Target, a GxxExxY protein from Bacteroidales: MPLNEEYVQIGYDIIASAFEVRNSIGRGLREKFYEGALAYEISQKGYEVKRQVLIPAIYKGVVVEEAYKADIVVDNRVIIEVKAVGQMKENECRQLLTYLKLSDYRLGYLINFGAKLFKPGKVSETMPYKNGIYRFVNNI

Starting binder, a nanobody numbered sequentially along its chain: EVQLVESGGGLVQAGESLRLSCAASGSDISTSVSGWYRQPPGKQREGVAAISRSGRTGYAESVKGRFAISKANAKNTVYLQMNSLRPEDTAVYYCKVWDPQGSYWGQGTQVTVSS

Predicted complex (target, then binder):
């Protein structure tokens, strides 16, 4: 099922917020600082923003309550993972899509404020992720 | 304040059906994970069924094929349809809801299945 207008707008505003943070403070700070700054910028656009959210997953008749901890959740719809590293590892990118599927979130962003190229990139199974912003969609 | 109010329990004979409801306020079922648990007499509370944000369901093996969890987002309510009830299904049934702020239990509804 395609993403509706609400998801498109949230996605646009997340990217704009990420640019504001990167343009204001550059590279070189700790991951938690970028997480806090990004959460602030998104909330200033009128969204409900939660940090460090425990995301449950269903296994048979039980709910695994600590299946995943998301860095940022926007309007209980979009998951954001924040990094501040020079080079991301392949498992980090695969992990986000897996968590979207386990949690039934439809949209996620992996934002690396440590990247030299701070712009949207294409998701790839095999390539190092050199760009700072990656969008993942769980089509459900 | 989040409140979950279960209803629909009662006394029935083996083979009959019941439908439990869990009406939520203060938490949005459309973006929450919801589940039903039960506590049989003298036993620990156990998971029965769960429904994800998008409507994916999961069941304990002991109830699979007989029970169906569902929800009505417009009514902010979670349901458990219990068919082909057996005496071992006798328990207090609880709904539980998880949202980004936490998890919440209802107060429970008694289901008693006589042979």
């Amino acid at each position: 099922m395609p993403l509706n207008e609400e998801y498109v707008q949230i996605g646009y505003d997340i990217i704009a917020s990420a640019f504001e943070v990167r343009n204001s403070i550059g590279r070189g700070l700790r991951e938690k600082f970028y997480e806090g700054a990004l959460a602030y910028e998104i909330s200033q656009k009128g969204y409900e923003v939660k940090r460090q959210v425990l995301i449950p997953a269903i296994y048979k008749g039980v709910v695994v309550e600590e299946a995943y901890k998301a860095d940022i959740v926007v309007d209980n719809r979009v998951i954001i993972e924040v990094k501040a590293v020079g080079q991301m590892k392949e498992n980090e990118c695969r992990q986000l899509l897996t968590y979207l599927k386990l949690s039934d979130y439809r949209l996620g962003y992996l934002i690396n404020f440590g990247a030299k190229l701070f712009k949207p990139g294409k998701v790839s199974e095999t390539m190092p992720y050199k760009n700072g912003i990656y969008r993942f969609v769980n089509n459900i | 304040e989040v409140q979950l109010v279960e209803s629909g329990g009662g006394l029935v004979q083996a083979g009959e059906s019941l439908r439990l409801s869990c009406a939520a306020s203060g938490s949005d079922i459309s973006t929450s994970v919801s589940g039903w648990y039960r506590q049989p007499p003298g036993k620990q509370r156990e998971g029965v069924a769960a429904i994800s944000r998008s409507g994916r369901t999961g069941y304990a093996e002991s109830v699979k094929g007989r029970f169906a969890i569902s929800k009505a987002n417009a009514k902010n309510t979670v349901y458990l349809q219990m068919n082909s009830l057996r005496p071992e299904d006798t328990a207090v049934y609880y709904c539980k809801v998880w949202d980004p702020q936490g998890s919440y239990w209802g107060q429970g509804t008694q289901v008693t299945v006589s042979s």

The site on the target includes a stretch from P56 to E65, with strand residues I58 and V63, a patch from K101 to Y105, and nearby K50 and N76. All structures and outcomes here are computed, with predicted complexes judged at their interface, and nothing is measured. Each design swaps binder residues in the reference, the best design so far, which is initially the starting binder.

## Design 1

R53→N/G58→E alters CDR2, where R53 hydrogen-bonds to target N76 and Y105 and G58 grazes target I58, K60 and G61. The pair is predicted to diminish binding sharply, leaving no reliable pose. Asparagine may lack arginine's reach, though neither swap is isolated.

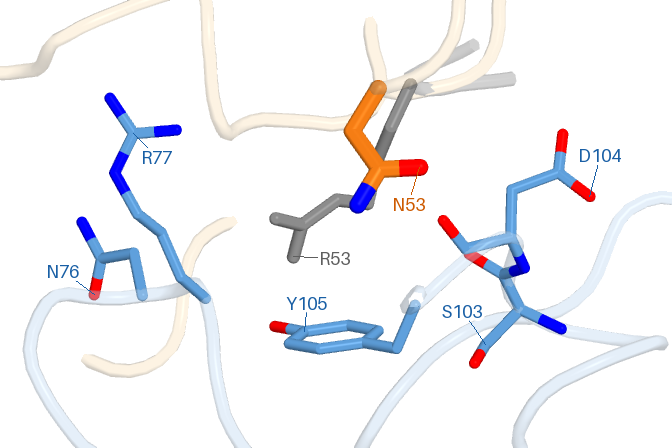
R53→N near target N76 and Y105, with the old side chain gray, the new one orange and target residues blue. The close-ups each come from a single predicted structure, whose polar contacts are dashed; a bond that most other predictions lack is treated as absent in the text.

## Design 2

G58→E/Y59→F includes binder Y59, whose backbone pairs with target K60 and G61. This design is less likely to bind, by the model. E58 hydrogen-bonds to that target backbone, but F59 and framework V48 lose their own pairing with it, suggesting a shifted fit.

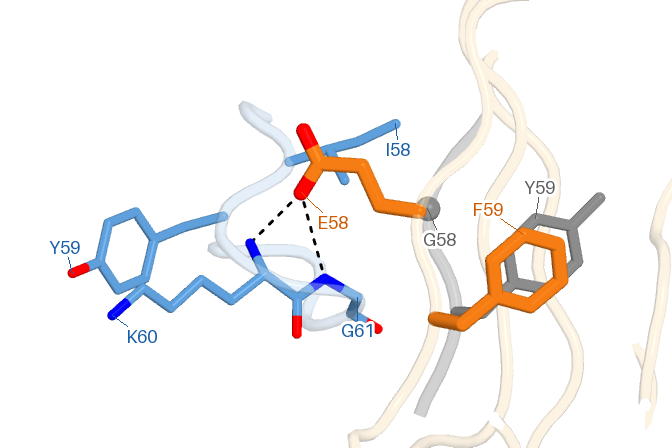
G58→E/Y59→F beside target I58, K60 and G61.

## Design 3

S52→T/R56→L/Y59→F replaces two CDR2 partners of target D104: S52 hydrogen-bonds to it, and R56 forms a salt bridge. Predicted binding drops steeply, and the model cannot place the binder with confidence. Leucine cannot supply the charge, which may contribute.

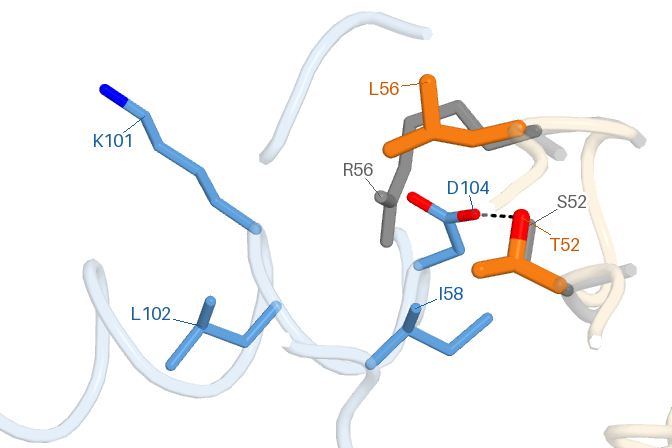
S52→T/R56→L near target L102 and D104.

## Design 4

V33→E changes a CDR1 valine resting against target P56, I58 and V63. The swap is predicted to diminish binding greatly, and no dependable complex emerges. Burying a charge among these nonpolar residues is probably costly.

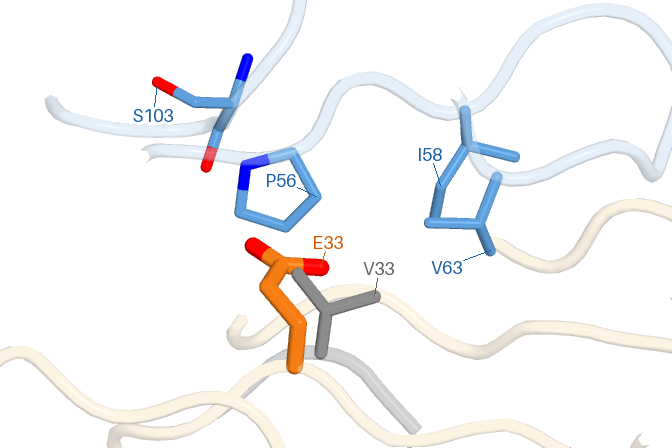
V33→E facing target P56, I58 and V63.

## Design 5

S52→T/S54→T adds a methyl group to two serines that hydrogen-bond to target D104. By the model, binding becomes less likely. Both threonines keep those bonds, but binder Y59 loses its backbone link to target K60, so the extra bulk may nudge CDR2.

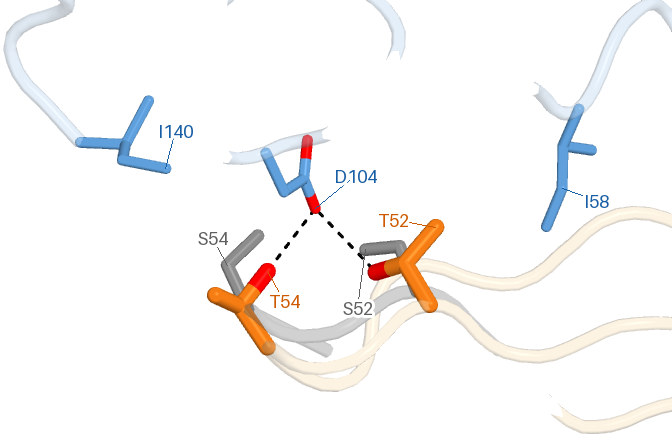
S52→T/S54→T around target D104.

## Design 6

V33→Y/A50→V/S52→N enlarges the valine on the target's nonpolar patch, an alanine against target I58 and the serine at target D104. The result is far less likely to bind, by the model, and has no convincing pose. Crowding is a plausible cause.

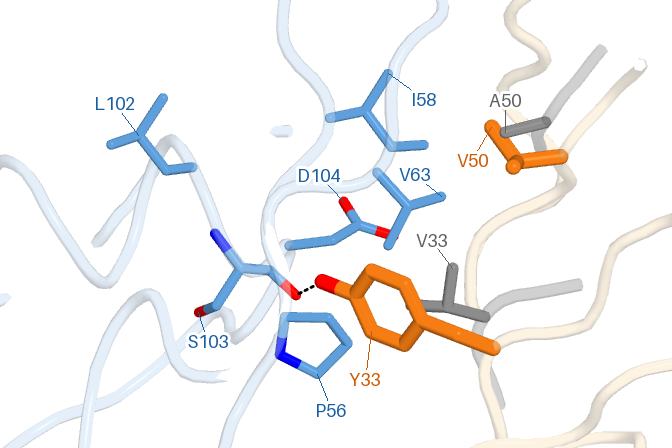
V33→Y/A50→V near target P56, I58 and V63.

## Design 7

R53→S/R56→W/Y59→F removes the arginines that reach target N76, Y105 and D104, along with the hydroxyl of Y59. The combination is predicted to diminish binding severely. No trustworthy pose remains, perhaps because the arginines' polar contacts cannot be replaced.

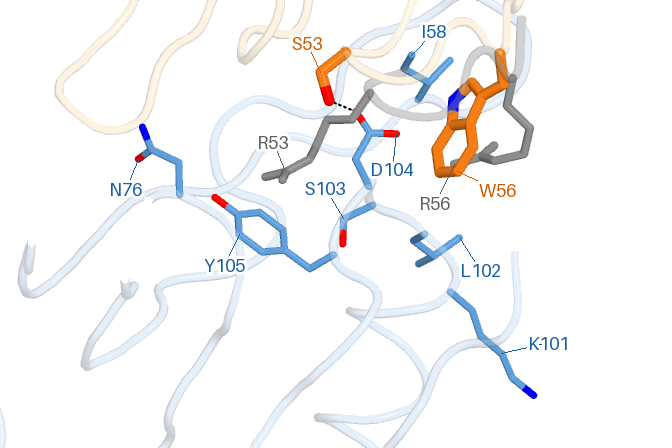
R53→S/R56→W near target N76, D104 and Y105.

## Design 8

P100→L replaces a CDR3 proline lying against target V53 and N76. It is predicted to boost binding and becomes the reference. L100 keeps the N76 contact and takes over from binder Q101 against target K50. Leucine may fit better along the lysine's hydrocarbon stem.

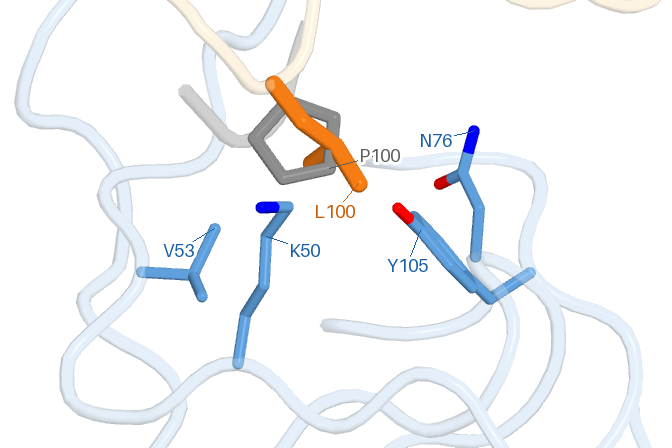
P100→L among target K50, V53 and N76.

## Design 9

T31→H/I51→Y changes CDR1 and CDR2 residues that, in this reference, only brush target N76 and I58, respectively. Predicted binding is essentially unchanged, so the reference stays. The new side chains remain just as peripheral, which probably explains the tolerance.

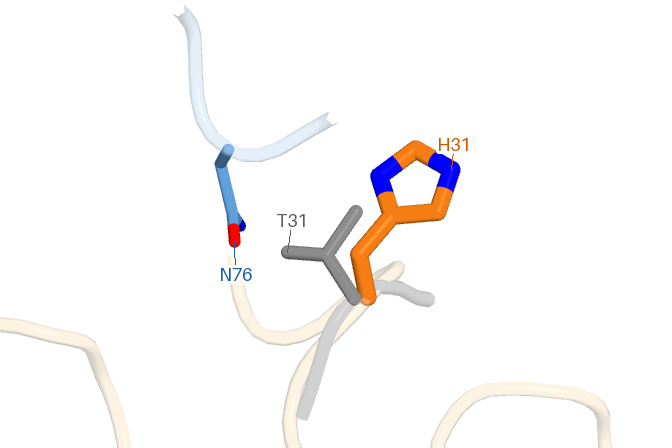
T31→H beside target N76.

## Design 10

S52→T/G58→N changes the serine bonded to target D104 and the glycine skimming target K60 and G61. The model finds binding much less likely and settles on no firm pose. T52 retains a pose in design 5, so N58 or the combination may be responsible.

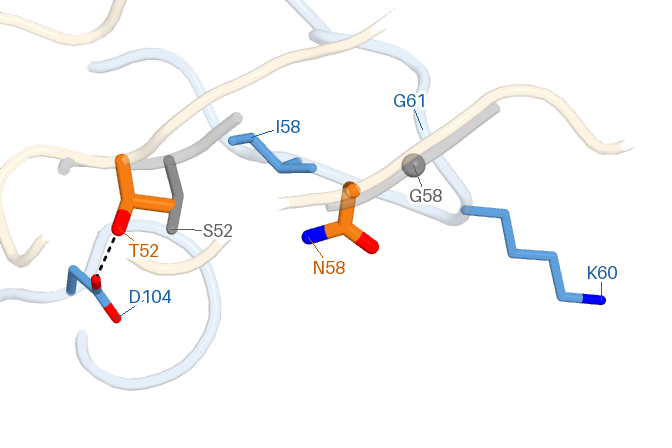
S52→T/G58→N near target K60, G61 and D104.

## Design 11

S52→Q/S54→G/G58→S changes both serines at target D104 and the same glycine. The design is about as likely to bind, by the model, and is set aside. Q52 reaches the backbone of target P56 and L102, and S58 that of G61. Binder Y59 loses its backbone pairing, possibly cancelling these gains.

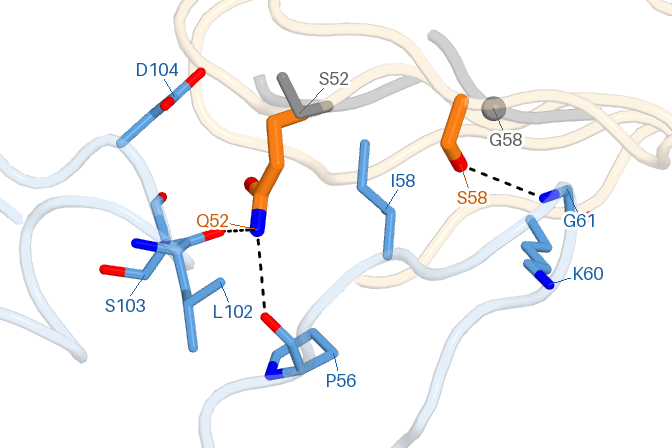
S52→Q/G58→S near target P56, G61 and L102.

## Design 12

S52→A/K96→H removes the hydroxyl bonded to target D104 and a CDR3 lysine salt-bridged to target E65. Together they are predicted to diminish binding. A52 makes little contact, while H96 hydrogen-bonds to E65 but is mostly uncharged. Either weakened polar contact could account for the loss.

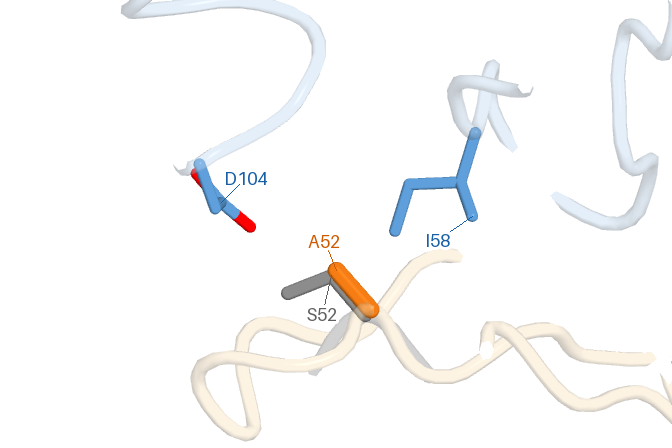
S52→A near target I58 and D104.

## Design 13

S54→G trims a residue that bonds to target D104 through both side chain and backbone. Predicted binding holds steady, and the reference is unchanged. G54 keeps the backbone bond, so the hydroxyl appears dispensable.

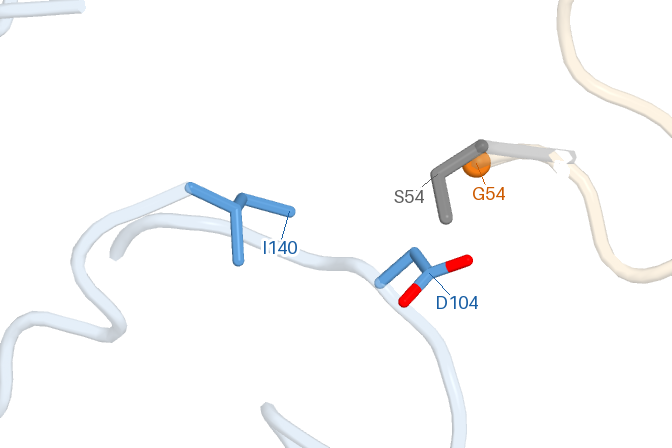
S54→G near target D104 and I140.

## Design 14

S34→V/S52→Q/S54→G combines a CDR1 position that has no lasting target contact with the two serines at target D104. This design is more likely to bind, by the model, and is the new reference. Q52 hydrogen-bonds to the backbone of target P56 and L102, while binder Y59 keeps its pairing, unlike in design 11. V34 stays off the target, so any contribution from it is presumably indirect.

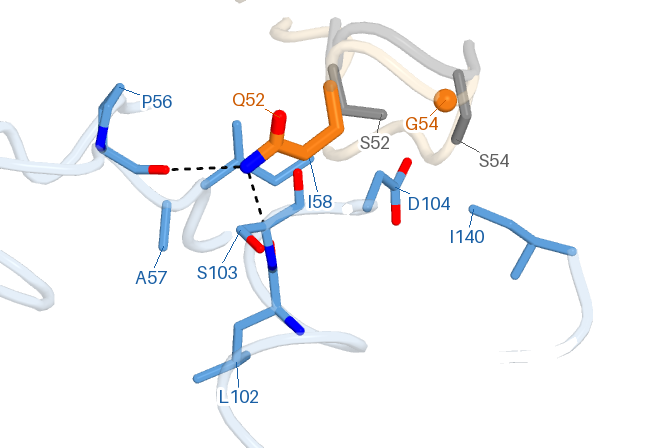
S52→Q/S54→G near target P56, L102 and D104.

## Design 15

G54→K/L100→E puts charges in place of the glycine bonded to target D104 and the leucine against target K50 and N76. A large fall in binding is predicted. K54 presses on D104 without a salt bridge, and E100 approaches the like-charged target E48 without bridging to K50. Binder T31 and R53 also lose hydrogen bonds to N76. Either swap could be responsible.

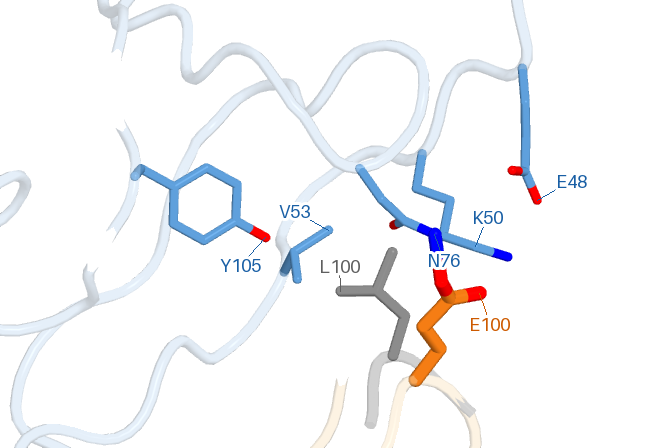
L100→E near target E48 and K50.

## Design 16

G54→N alone adds a side chain where the backbone bonds to target D104. It is predicted to diminish binding markedly. N54 hydrogen-bonds to D104, but the backbone bond disappears and binder Q52 lets go of target P56 and S103. This turn seems to accommodate little beyond glycine or serine.

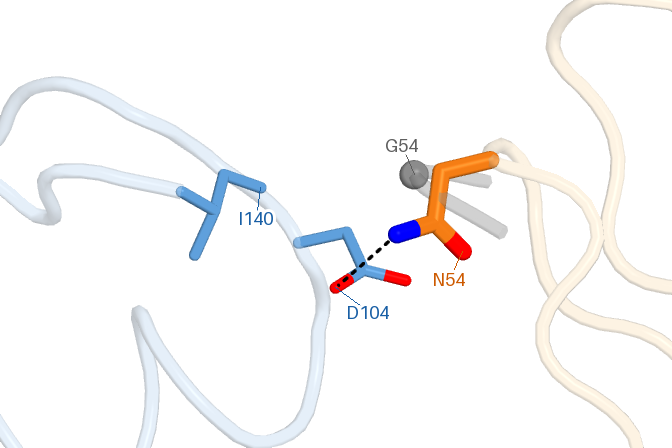
G54→N near target D104 and I140.

## Design 17

G55→P/L100→D replaces a CDR2 glycine whose backbone bonds to target D104, and the leucine at target K50 and N76. The pair is predicted to boost binding and becomes the reference. D100 forms a salt bridge and a backbone hydrogen bond with K50, despite nearby target E48. P55 makes only slight contact, and binder R56 loses its salt bridge to D104. The new charge pair or a stiffer CDR2 may outweigh that loss, but the two swaps are not separated.

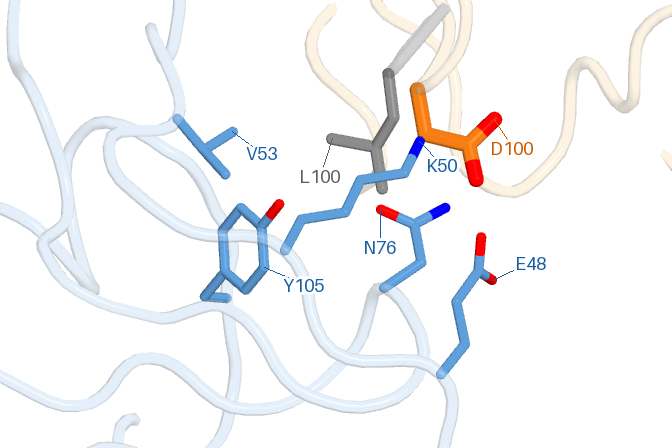
L100→D near target E48, K50 and N76.

## What the target favors

The best design overall is design 17, carrying S34→V/S52→Q/S54→G/G55→P/P100→D. By the model, it has a confident interface and is far more likely to bind than the starting binder.

Final sequence: EVQLVESGGGLVQAGESLRLSCAASGSDISTSVVGWYRQPPGKQREGVAAIQRGPRTGYAESVKGRFAISKANAKNTVYLQMNSLRPEDTAVYYCKVWDDQGSYWGQGTQVTVSS

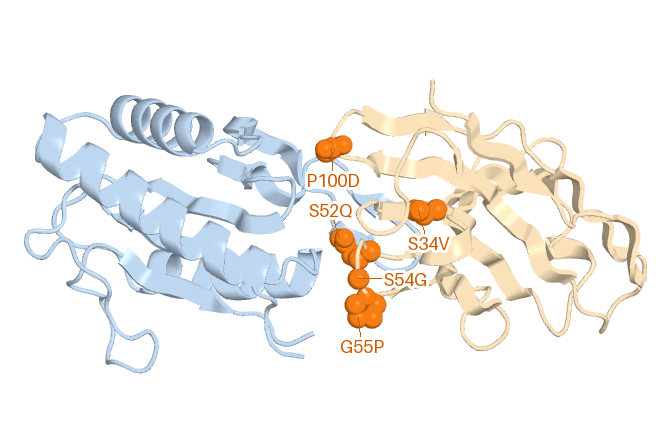
The final complex, with the target pale blue, the binder pale orange and side chains that differ from the start as orange spheres.

The predictions favor a compact nonpolar residue at binder position 33 against target P56 and V63, with A50 against target I58. The best design also keeps binder V48 and Y59 paired through their backbones with the target's K60–G61 loop, and binder K96 and W98 on target E65.

In CDR2, they favor glutamine at 52 reaching the target backbone, in combination with glycine at 54 beside target D104. R53 holds target N76 and Y105, and R56 lies along target K101 and L102. Every design replacing either arginine fares much worse, though always with other swaps present. At binder position 100, leucine suits target K50, as does aspartate when accompanied by P55.

The predictions argue against a negative charge at binder position 33, larger side chains at 54, and combinations that loosen the backbone pairing at the target's K60–G61 loop.